# Side-chain replacements in a minibinder for a YgjP-like protein

The target is a YgjP-like metallopeptidase domain-containing protein from Micrococcaceae.

Target sequence: MRTEHHITVDELPVLVRRSSRRHKTVSARWENGILCLAVPATMSPTAVETWARTMRERLSSRASPAARTDEELMRRAEKIAHSVFDGRGIPTSIRWVTNQRMRWGSATLSTGAIRISHMLEHMPPWVIDYVIGHEMAHLIVPYDGHGAQFKALEHQLPRVAEAKAFLDGVVWARRLGDGGAPDVAGGKAEES

Starting binder sequence: MKKYTEYEANVYAIYKGKRIKVPKLLVLDEDGKIVIYDPEEGVEVLFFAFFDENGNVGEVVVE

Backbone model:
């Protein structure tokens, strides 16, 4: 007998599939961008939550395929819009780009498009979310640049100081190595 | 449905720092890449683990 249900563990959605044919094994995969745990039907809910946390840690230390897709970037942007910006700032498109080494991200105001540098793909998720939210703030207040309205929006993002410090550290290390560095502010709004 | 080819190899789980031989969880995908397969789910997985009667865990590792 097989059953499935969803749980939320540390703000991570998890699809749990239980099978009566499964006894002493657990597996994990990404399915449609969601962590899927296959577990014994008799596993306690507490053990399932423990496994979900373990898998999140283990799979986060491996470059997650879901975090590398444009669809995952959009999903993150939508979550930020709803949790931080009252539903505002959702881009018309958001994608990873490989030809953007001088900026972590950019927003094109005339189209609502956001571009995220591929250099971020192995950074912590909260750094990636900071860059996305920074570019979304440009879409929300497109004529404020980095003025007071923009800064008020940016300050609502979680872990801003930590994300900025992380990116400053990356810029510093690259300046020692190659003599040039990308914009630390996480991007530049572009007028079309 | 993706097709997988059986891969004849010694498969090990890591348990308490030791390698423990486990059977037949490695397969070849259509590109000839070795991947971990969950036979109950019928798909490739990123992680596969066993646990014993005491709750200790061994993990299948592809090197």
């Amino acid at each position: 007998m097989r059953t499935e249900h969803h749980i939320t563990v540390d703000e991570l959605p998890v699809l749990v599939r239980r099978s009566s044919r499964r006894h002493k094994t657990v597996s994990a995969r990404w399915e449609n961008g969601i962590l899927c745990l296959a577990v014994p039907a008799t596993m306690s809910p507490t053990a399932v939550e423990t496994w979900a946390r373990t898998m999140r840690e283990r799979l986060s230390s491996r470059a997650s395929p879901a975090a590398r897709t444009d669809e995952e970037l959009m999903r993150r942007a939508e979550k930020i819009a709803h949790s931080v910006f009252d539903g505002r700032g959702i881009p018309t498109s958001i994608r990873w780009v490989t030809n953007q080494r001088m900026r972590w991200g950019s927003a094109t105001l005339s189209t609502g498009a956001i571009r995220i540098s591929h250099m971020l793909e192995h950074m912590p998720p909260w750094v990636i979310d900071y860059v996305i939210g920074h570019e979304m703030a440009h879409l929300i207040v497109p004529y404020d640049g980095h003025g007071a309205q923009f800064k008020a929006l940016e300050h609502q993002l979680p872990r801003v100081a930590e994300a900025k410090a992380f990116l400053d550290g990356v810029v510093w290390a690259r300046r020692l190595g190659d003599g040039g560095a990308p914009d630390v502010a996480g991007g530049k709004a572009e007028e079309s | 449905m993706k097709k997988y080819t059986e891969y004849e190899a010694n498969v090990y789980a890591i348990y308490k720092g030791k390698r423990i031989k486990v059977p037949k969880l490695l397969v070849l995908d259509e590109d000839g890449k070795i991947v971990i397969y969950d036979p109950e789910e019928g798909v490739e997985v990123l992680f596969f683990a066993f646990f014993d009667e005491n709750g200790n865990v061994g993990e299948v590792v592809v090197e």

All structures, and the direction of every change in binding, are computational predictions that no measurement has confirmed.

## The pairing strand and its flanks

Step 1 makes four replacements in the binder, L46F, A49L, E53F and E59L, and the result is inferior to the start by the score. In the starting design, binder L46 and A49 lie in a strand that pairs, backbone to backbone, with target A28 and V26, and they rest against target L59 and W51 respectively. Binder loop residues E53 and E59 form salt bridges with target K24 and R58.

The variant cannot be placed reliably on the target. Crowding along the strand or the loss of the acids may be responsible. The start remains the incumbent, the best design so far, on which each step builds.

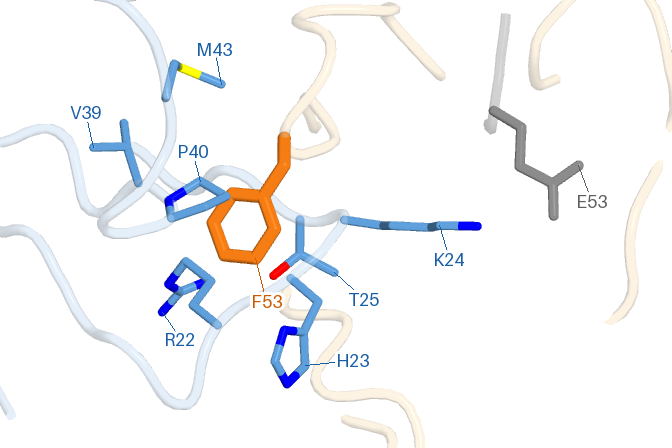
E53F laid onto the earlier design's pose near target H23, K24 and M43, with the old side chain gray, the new one orange and target residues blue. Throughout, dashed lines are the polar contacts of just the one model drawn; the text follows the consensus of the predictions, so the two can differ.

Step 2 combines K24F, F47D, A49V and L51L, and proves superior by the score. Binder K24, in a loop, has no lasting contact, whereas F24 lies against target T25 and S27. On the pairing strand, F47 touches target W51, M55 and R58; D47 gives up the tryptophan, keeps M55 and forms salt bridges with R58 and R62. V49 retains the alanine's contact with target W51 and adds V26 and M55. Just past the strand, L51 loses the phenylalanine's contacts with target T25, P40 and M43 but reaches target W51.

The backbone pairing survives. An acid beside helical arginines and a valine in a hydrophobic patch both make chemical sense, though no replacement can be credited alone. All four enter the incumbent.

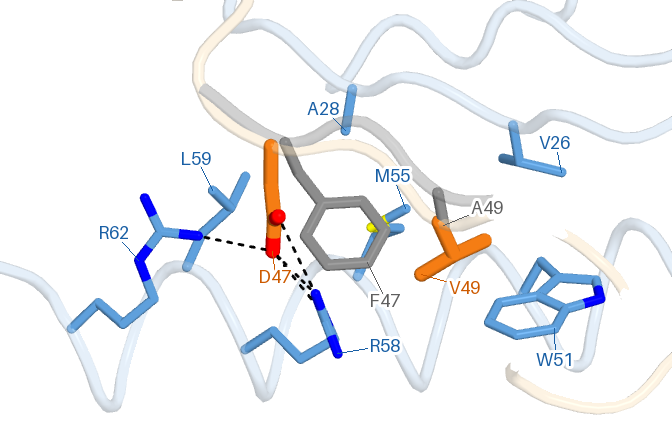
F47D and A49V among target V26, W51, M55, R58 and R62.

## The acidic loop and the strand beside it

Step 3 pairs E41D with F50R and is far inferior by the score. In the incumbent, loop residue E41 forms salt bridges with target R17 and R29, while F50, on the pairing strand, leans on target K24. The variant has no dependable pose, so it is only an inference that the altered reach of the acid, or a positive charge beside a lysine, disturbs the interface. Neither replacement is kept.

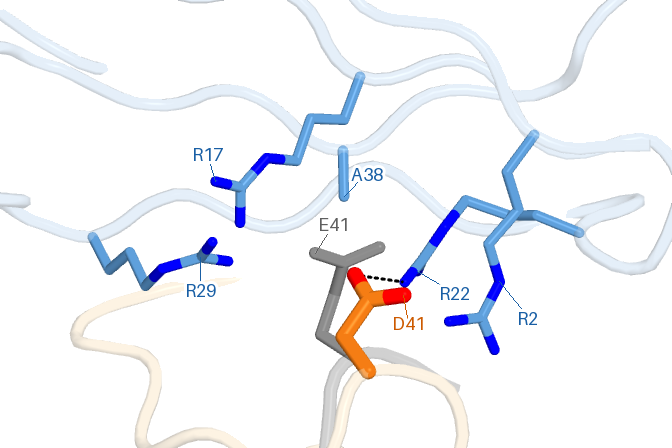
E41D with target R2, R17, R22, R29 and A38.

Step 4 tries Y37W with F50R, and the score rates it inferior to the incumbent. Binder position 37, in another strand, makes no persistent contact as either tyrosine or tryptophan. R50 still touches target K24, as the phenylalanine does, but brings like charges together. Repulsion is plausible, although an effect of W37 within the binder cannot be excluded. The pair is dropped.

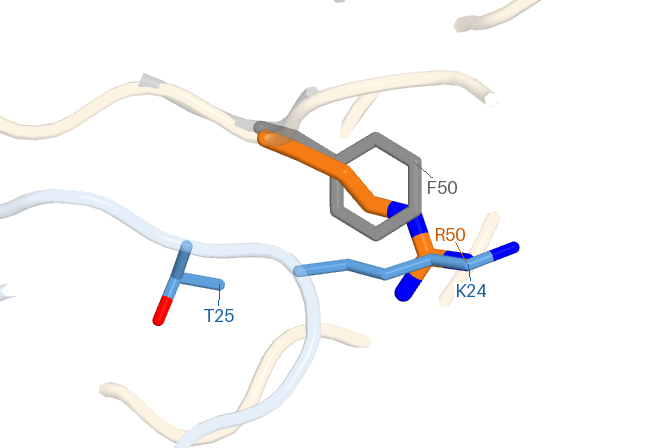
F50R beside target K24 and T25.

Step 5, V43D with V49T, is far inferior by the score, and the incumbent stands. Binder V43, in the strand after the acidic loop, rests on target R29, and V49 sits among target V26, W51 and M55. No trustworthy pose emerges for the variant. Threonine has nearly the shape of valine but would put a hydroxyl into nonpolar surroundings. Aspartate might seem a natural partner for R29, yet it also removes a hydrophobic surface. Either could carry the cost.

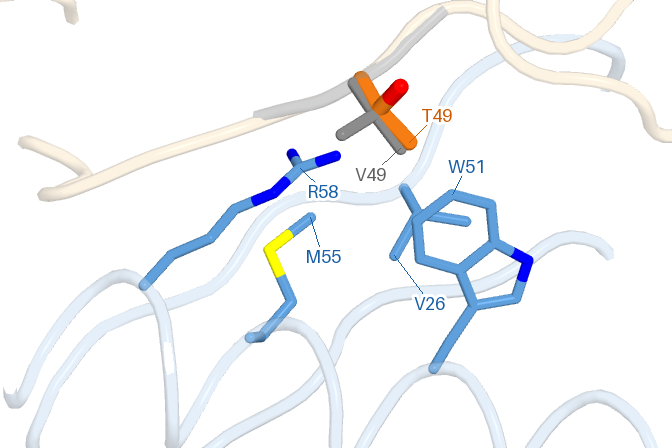
V49T among target V26, W51, M55 and R58.

Step 6 makes E41D alone, which is inferior by the score and is set aside. The glutamate bridges to target R17 and R29 and touches A38; the aspartate, one methylene shorter, bridges to target R2 instead. Elsewhere, binder D38 loses its hydrogen bond to target S27, and binder P23 loses contact with target T25. In this background, the exchange of partners apparently does not pay.

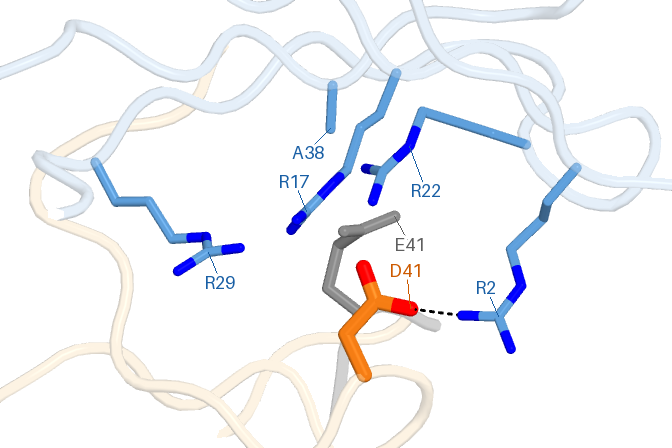
E41D amid target arginines R2, R17, R22 and R29.

Step 7 isolates F50R. By the score it is inferior, so the phenylalanine stays. The arginine keeps contact with target K24 while placing its positive charge close to the lysine's. With no accompanying replacement, the loss belongs to position 50, and charge repulsion is a likely contributor.

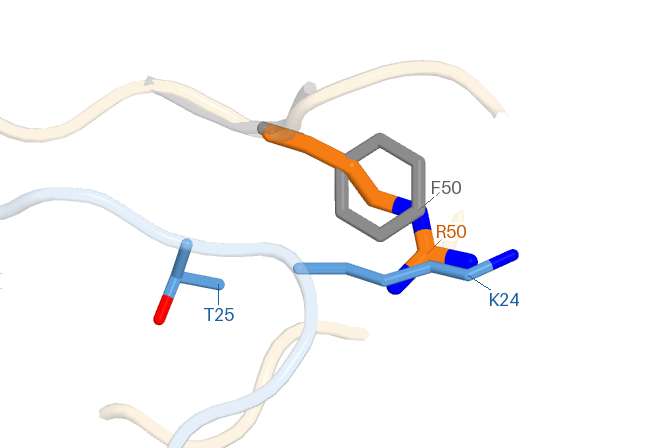
F50R next to target K24 and T25.

## The periphery and the arginine-facing residues

Step 8 introduces G58L, which is superior by the score and joins the incumbent. Neither glycine nor leucine at this binder loop position holds a contact with the target. Elsewhere, binder E41 settles against target R17 and binder F50 against target T25, while the backbone of binder F48 loses a hydrogen bond to target R58. Replacing a flexible glycine may steady the binder, but the contacts offer no direct explanation.

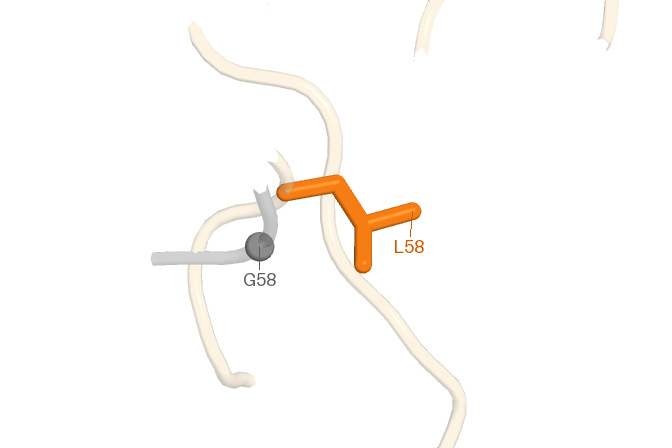
G58L, with no target residue near enough to be drawn.

Step 9 brings together F24R, E41D, E44D and D47K, giving a design far inferior by the score. In the incumbent, F24 covers target T25 and S27, E41 now bridges to target R17, R22 and R29, E44 only grazes R29, and D47 pairs with target R58 and R62.

The variant's placement is uncertain. It adds positive charge against an arginine-rich surface, and K47 would face the very residues that attract D47. Electrostatic mismatch is a reasonable inference for the set, which is discarded.

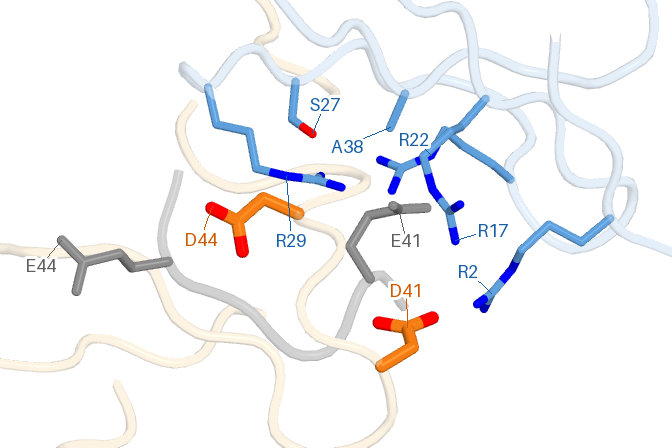
E41D and E44D laid onto the earlier design's pose near target R2, R17, R22 and R29.

Step 10 couples V11I with E41D, and this design is superior by the score. Position 11, in the binder's first strand, has no stable target contact before or after. D41 keeps the salt bridge to target R22, gains one to R2, and lets go of R17, R29 and A38.

E41D alone is inferior in step 6, but here L58 and I11 are present and the aspartate engages R22 as well as R2. Its effect may depend on the background, or I11 may outweigh a cost. Both replacements are carried forward.

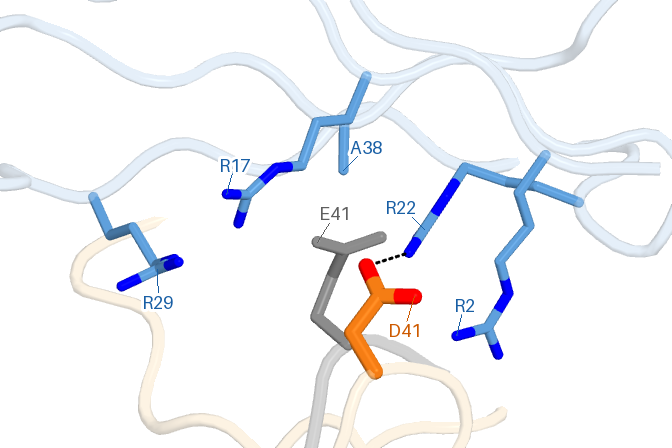
E41D surrounded by target R2, R17, R22, R29 and A38.

## The hydrophobic end of the pairing strand

Step 11 makes the single replacement F50W and is far inferior by the score. Tryptophan touches the same target residues as phenylalanine, K24 and T25, so the contacts do not account for the drop. The larger ring may fit this site poorly. The incumbent keeps F50.

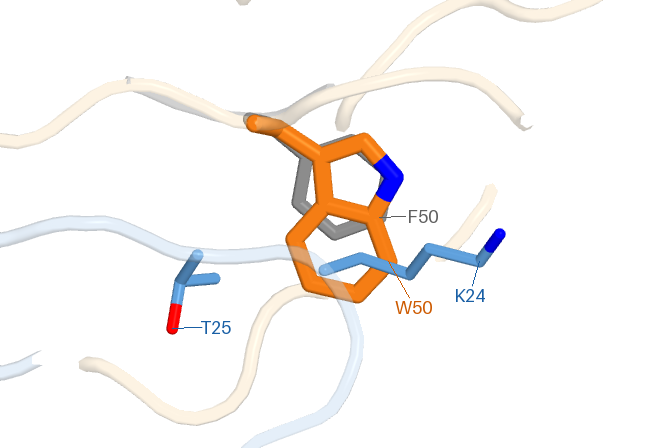
F50W alongside target K24 and T25.

Step 12 tests V49T with L51Y; the score finds the pair far inferior, and neither is retained. T49 preserves the backbone bond to target V26 and the contacts with target V26, W51 and M55. Binder Y51 keeps its backbone bond to target K24 but leaves target W51 for K24, T25 and M43. As in step 5, a hydroxyl in the hydrophobic patch is suspect, though the lost contact with the tryptophan could matter as much.

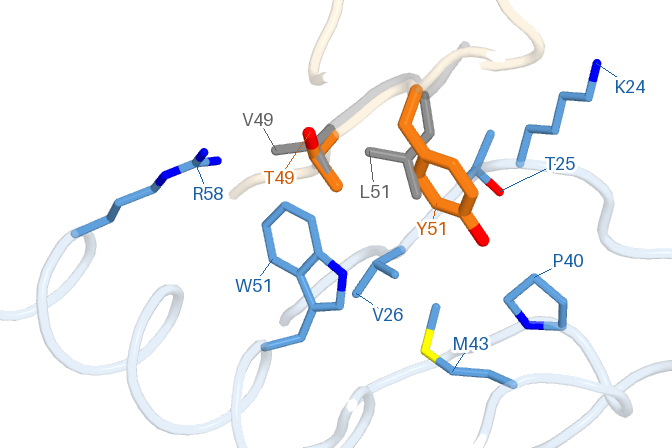
V49T and L51Y with target K24, T25, V26, M43 and W51.

Step 13, V49I, is inferior by the score. Isoleucine keeps the backbone pairing and meets the same target residues, V26, W51 and M55, so no lost partner explains the result. Because the chemistry stays nonpolar, the extra carbon may simply be more than the space comfortably holds. Valine remains.

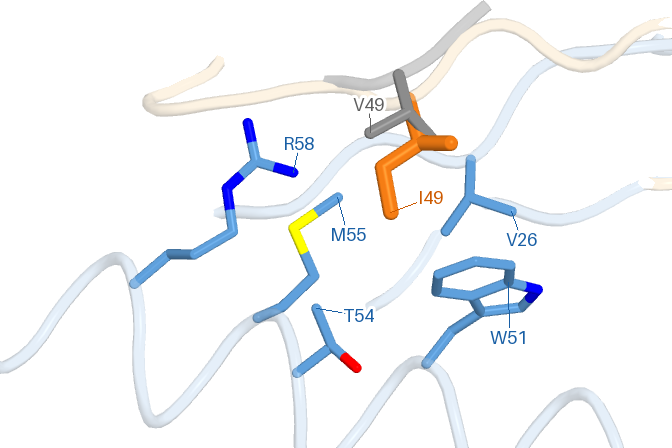
V49I among target V26, W51, T54 and M55.

Step 14 joins V45S to L51W and comes out inferior by the score. In the loop before the pairing strand, S45 turns the valine's packing against target S27 into a hydrogen bond. The binder's new tryptophan spreads over target K24, T25, V26, P40 and M43, but lacks the leucine's contact with target W51. Phenylalanine, tyrosine and tryptophan at binder position 51 all miss that residue, which hints that it matters more than a broad footprint, although none is tested alone. The incumbent is unchanged.

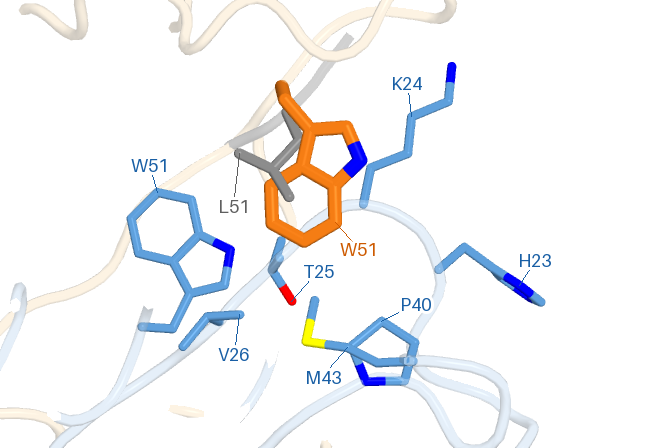
Binder L51W near target K24, V26, P40, M43 and W51.

## Around target R22, S27 and R29

Step 15 applies E44G, which is inferior by the score and is not adopted. This binder strand position only brushes target R29 in either form, but nearby binder E40 loses its salt bridge to target R2. Glycine may loosen the strand that supports the acidic loop, and it also removes a negative charge near a positive surface.

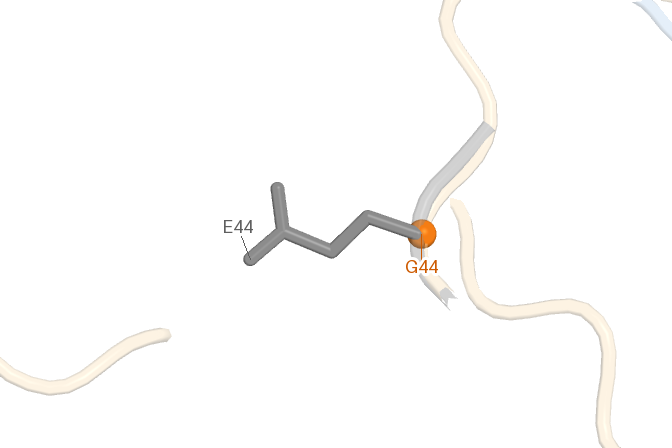
E44G, with no target residue close enough to appear.

Step 16 combines P23Q and D38Q. The outcome is far inferior by the score, and both are rejected. In the incumbent, loop residue P23 rests on target T25, and strand residue D38 forms a salt bridge with target R22. The variant yields no reliable pose. Glutamine supplies neither the rigidity of proline nor the charge of aspartate, and either loss could contribute.

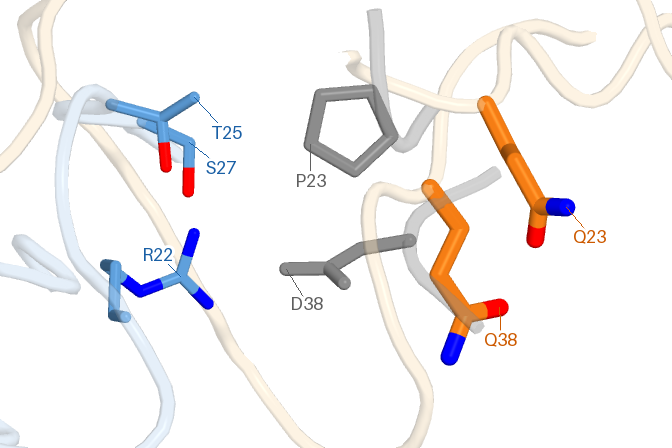
D38Q and P23Q laid onto the earlier design's pose near target R22, T25 and S27.

Step 17 makes E44G, V45H, D47F and E63I, a combination far inferior by the score. Beforehand, E44 skims target R29, V45 lies on target S27, D47 bridges to target R58 and R62, and the terminal E63 has no consistent partner. The variant's binding mode is unresolved. It includes E44G, already unfavorable alone, and returning position 47 to phenylalanine rules out salt bridges there. The loss of negative charge probably contributes, and the incumbent holds.

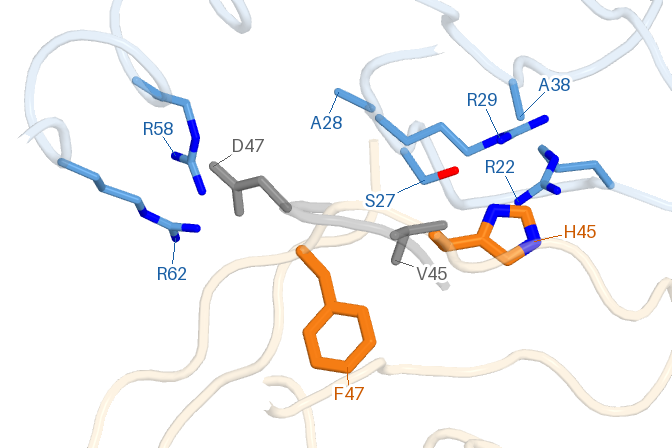
D47F and V45H laid onto the earlier design's pose near target S27, R29, R58 and R62.

## The whole interface

The best design is the one from step 10, far superior to the start by the score. It carries V11I, K24F, E41D, F47D, A49V, F51L and G58L, and its interface is predicted with confidence.

Final binder sequence: MKKYTEYEANIYAIYKGKRIKVPFLLVLDEDGKIVIYDPEDGVEVLDFVFLDENGNVLEVVVE

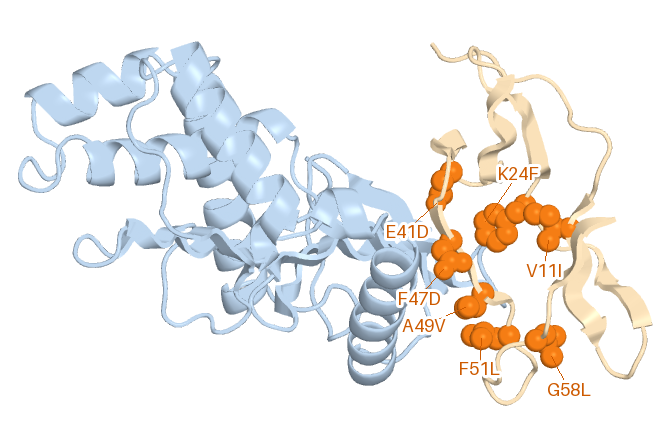
The final complex, with the target pale blue, the binder pale orange and side chains that differ from the start as orange spheres.

The predictions favor a binder whose residues 46 to 51 pair through the backbone with target A28, V26 and K24. Along this stretch, the preferred design has leucine at 46 against target W30 and L59, an acid at 47 for target R58 and R62, and a compact valine at 49 for target V26, W51 and M55. Phenylalanine at 50 covers target K24 and T25, and leucine at 51 meets target W51.

They also favor acids at binder positions 38, 40 and 41, facing target R2 and R22, with glutamate retained at 44. Nonpolar binder residues P23, F24, V43 and V45 cover target T25, S27 and R29. Leucine at binder position 58 improves predicted binding without a direct contact.

The predictions argue against arginine or tryptophan at 50, isoleucine at 49 and glycine at 44. Less certainly, since the evidence comes from combined replacements, they disfavor a polar residue at 49, aromatic rings at 51, and removing or reversing the negative charges that face the target's arginines.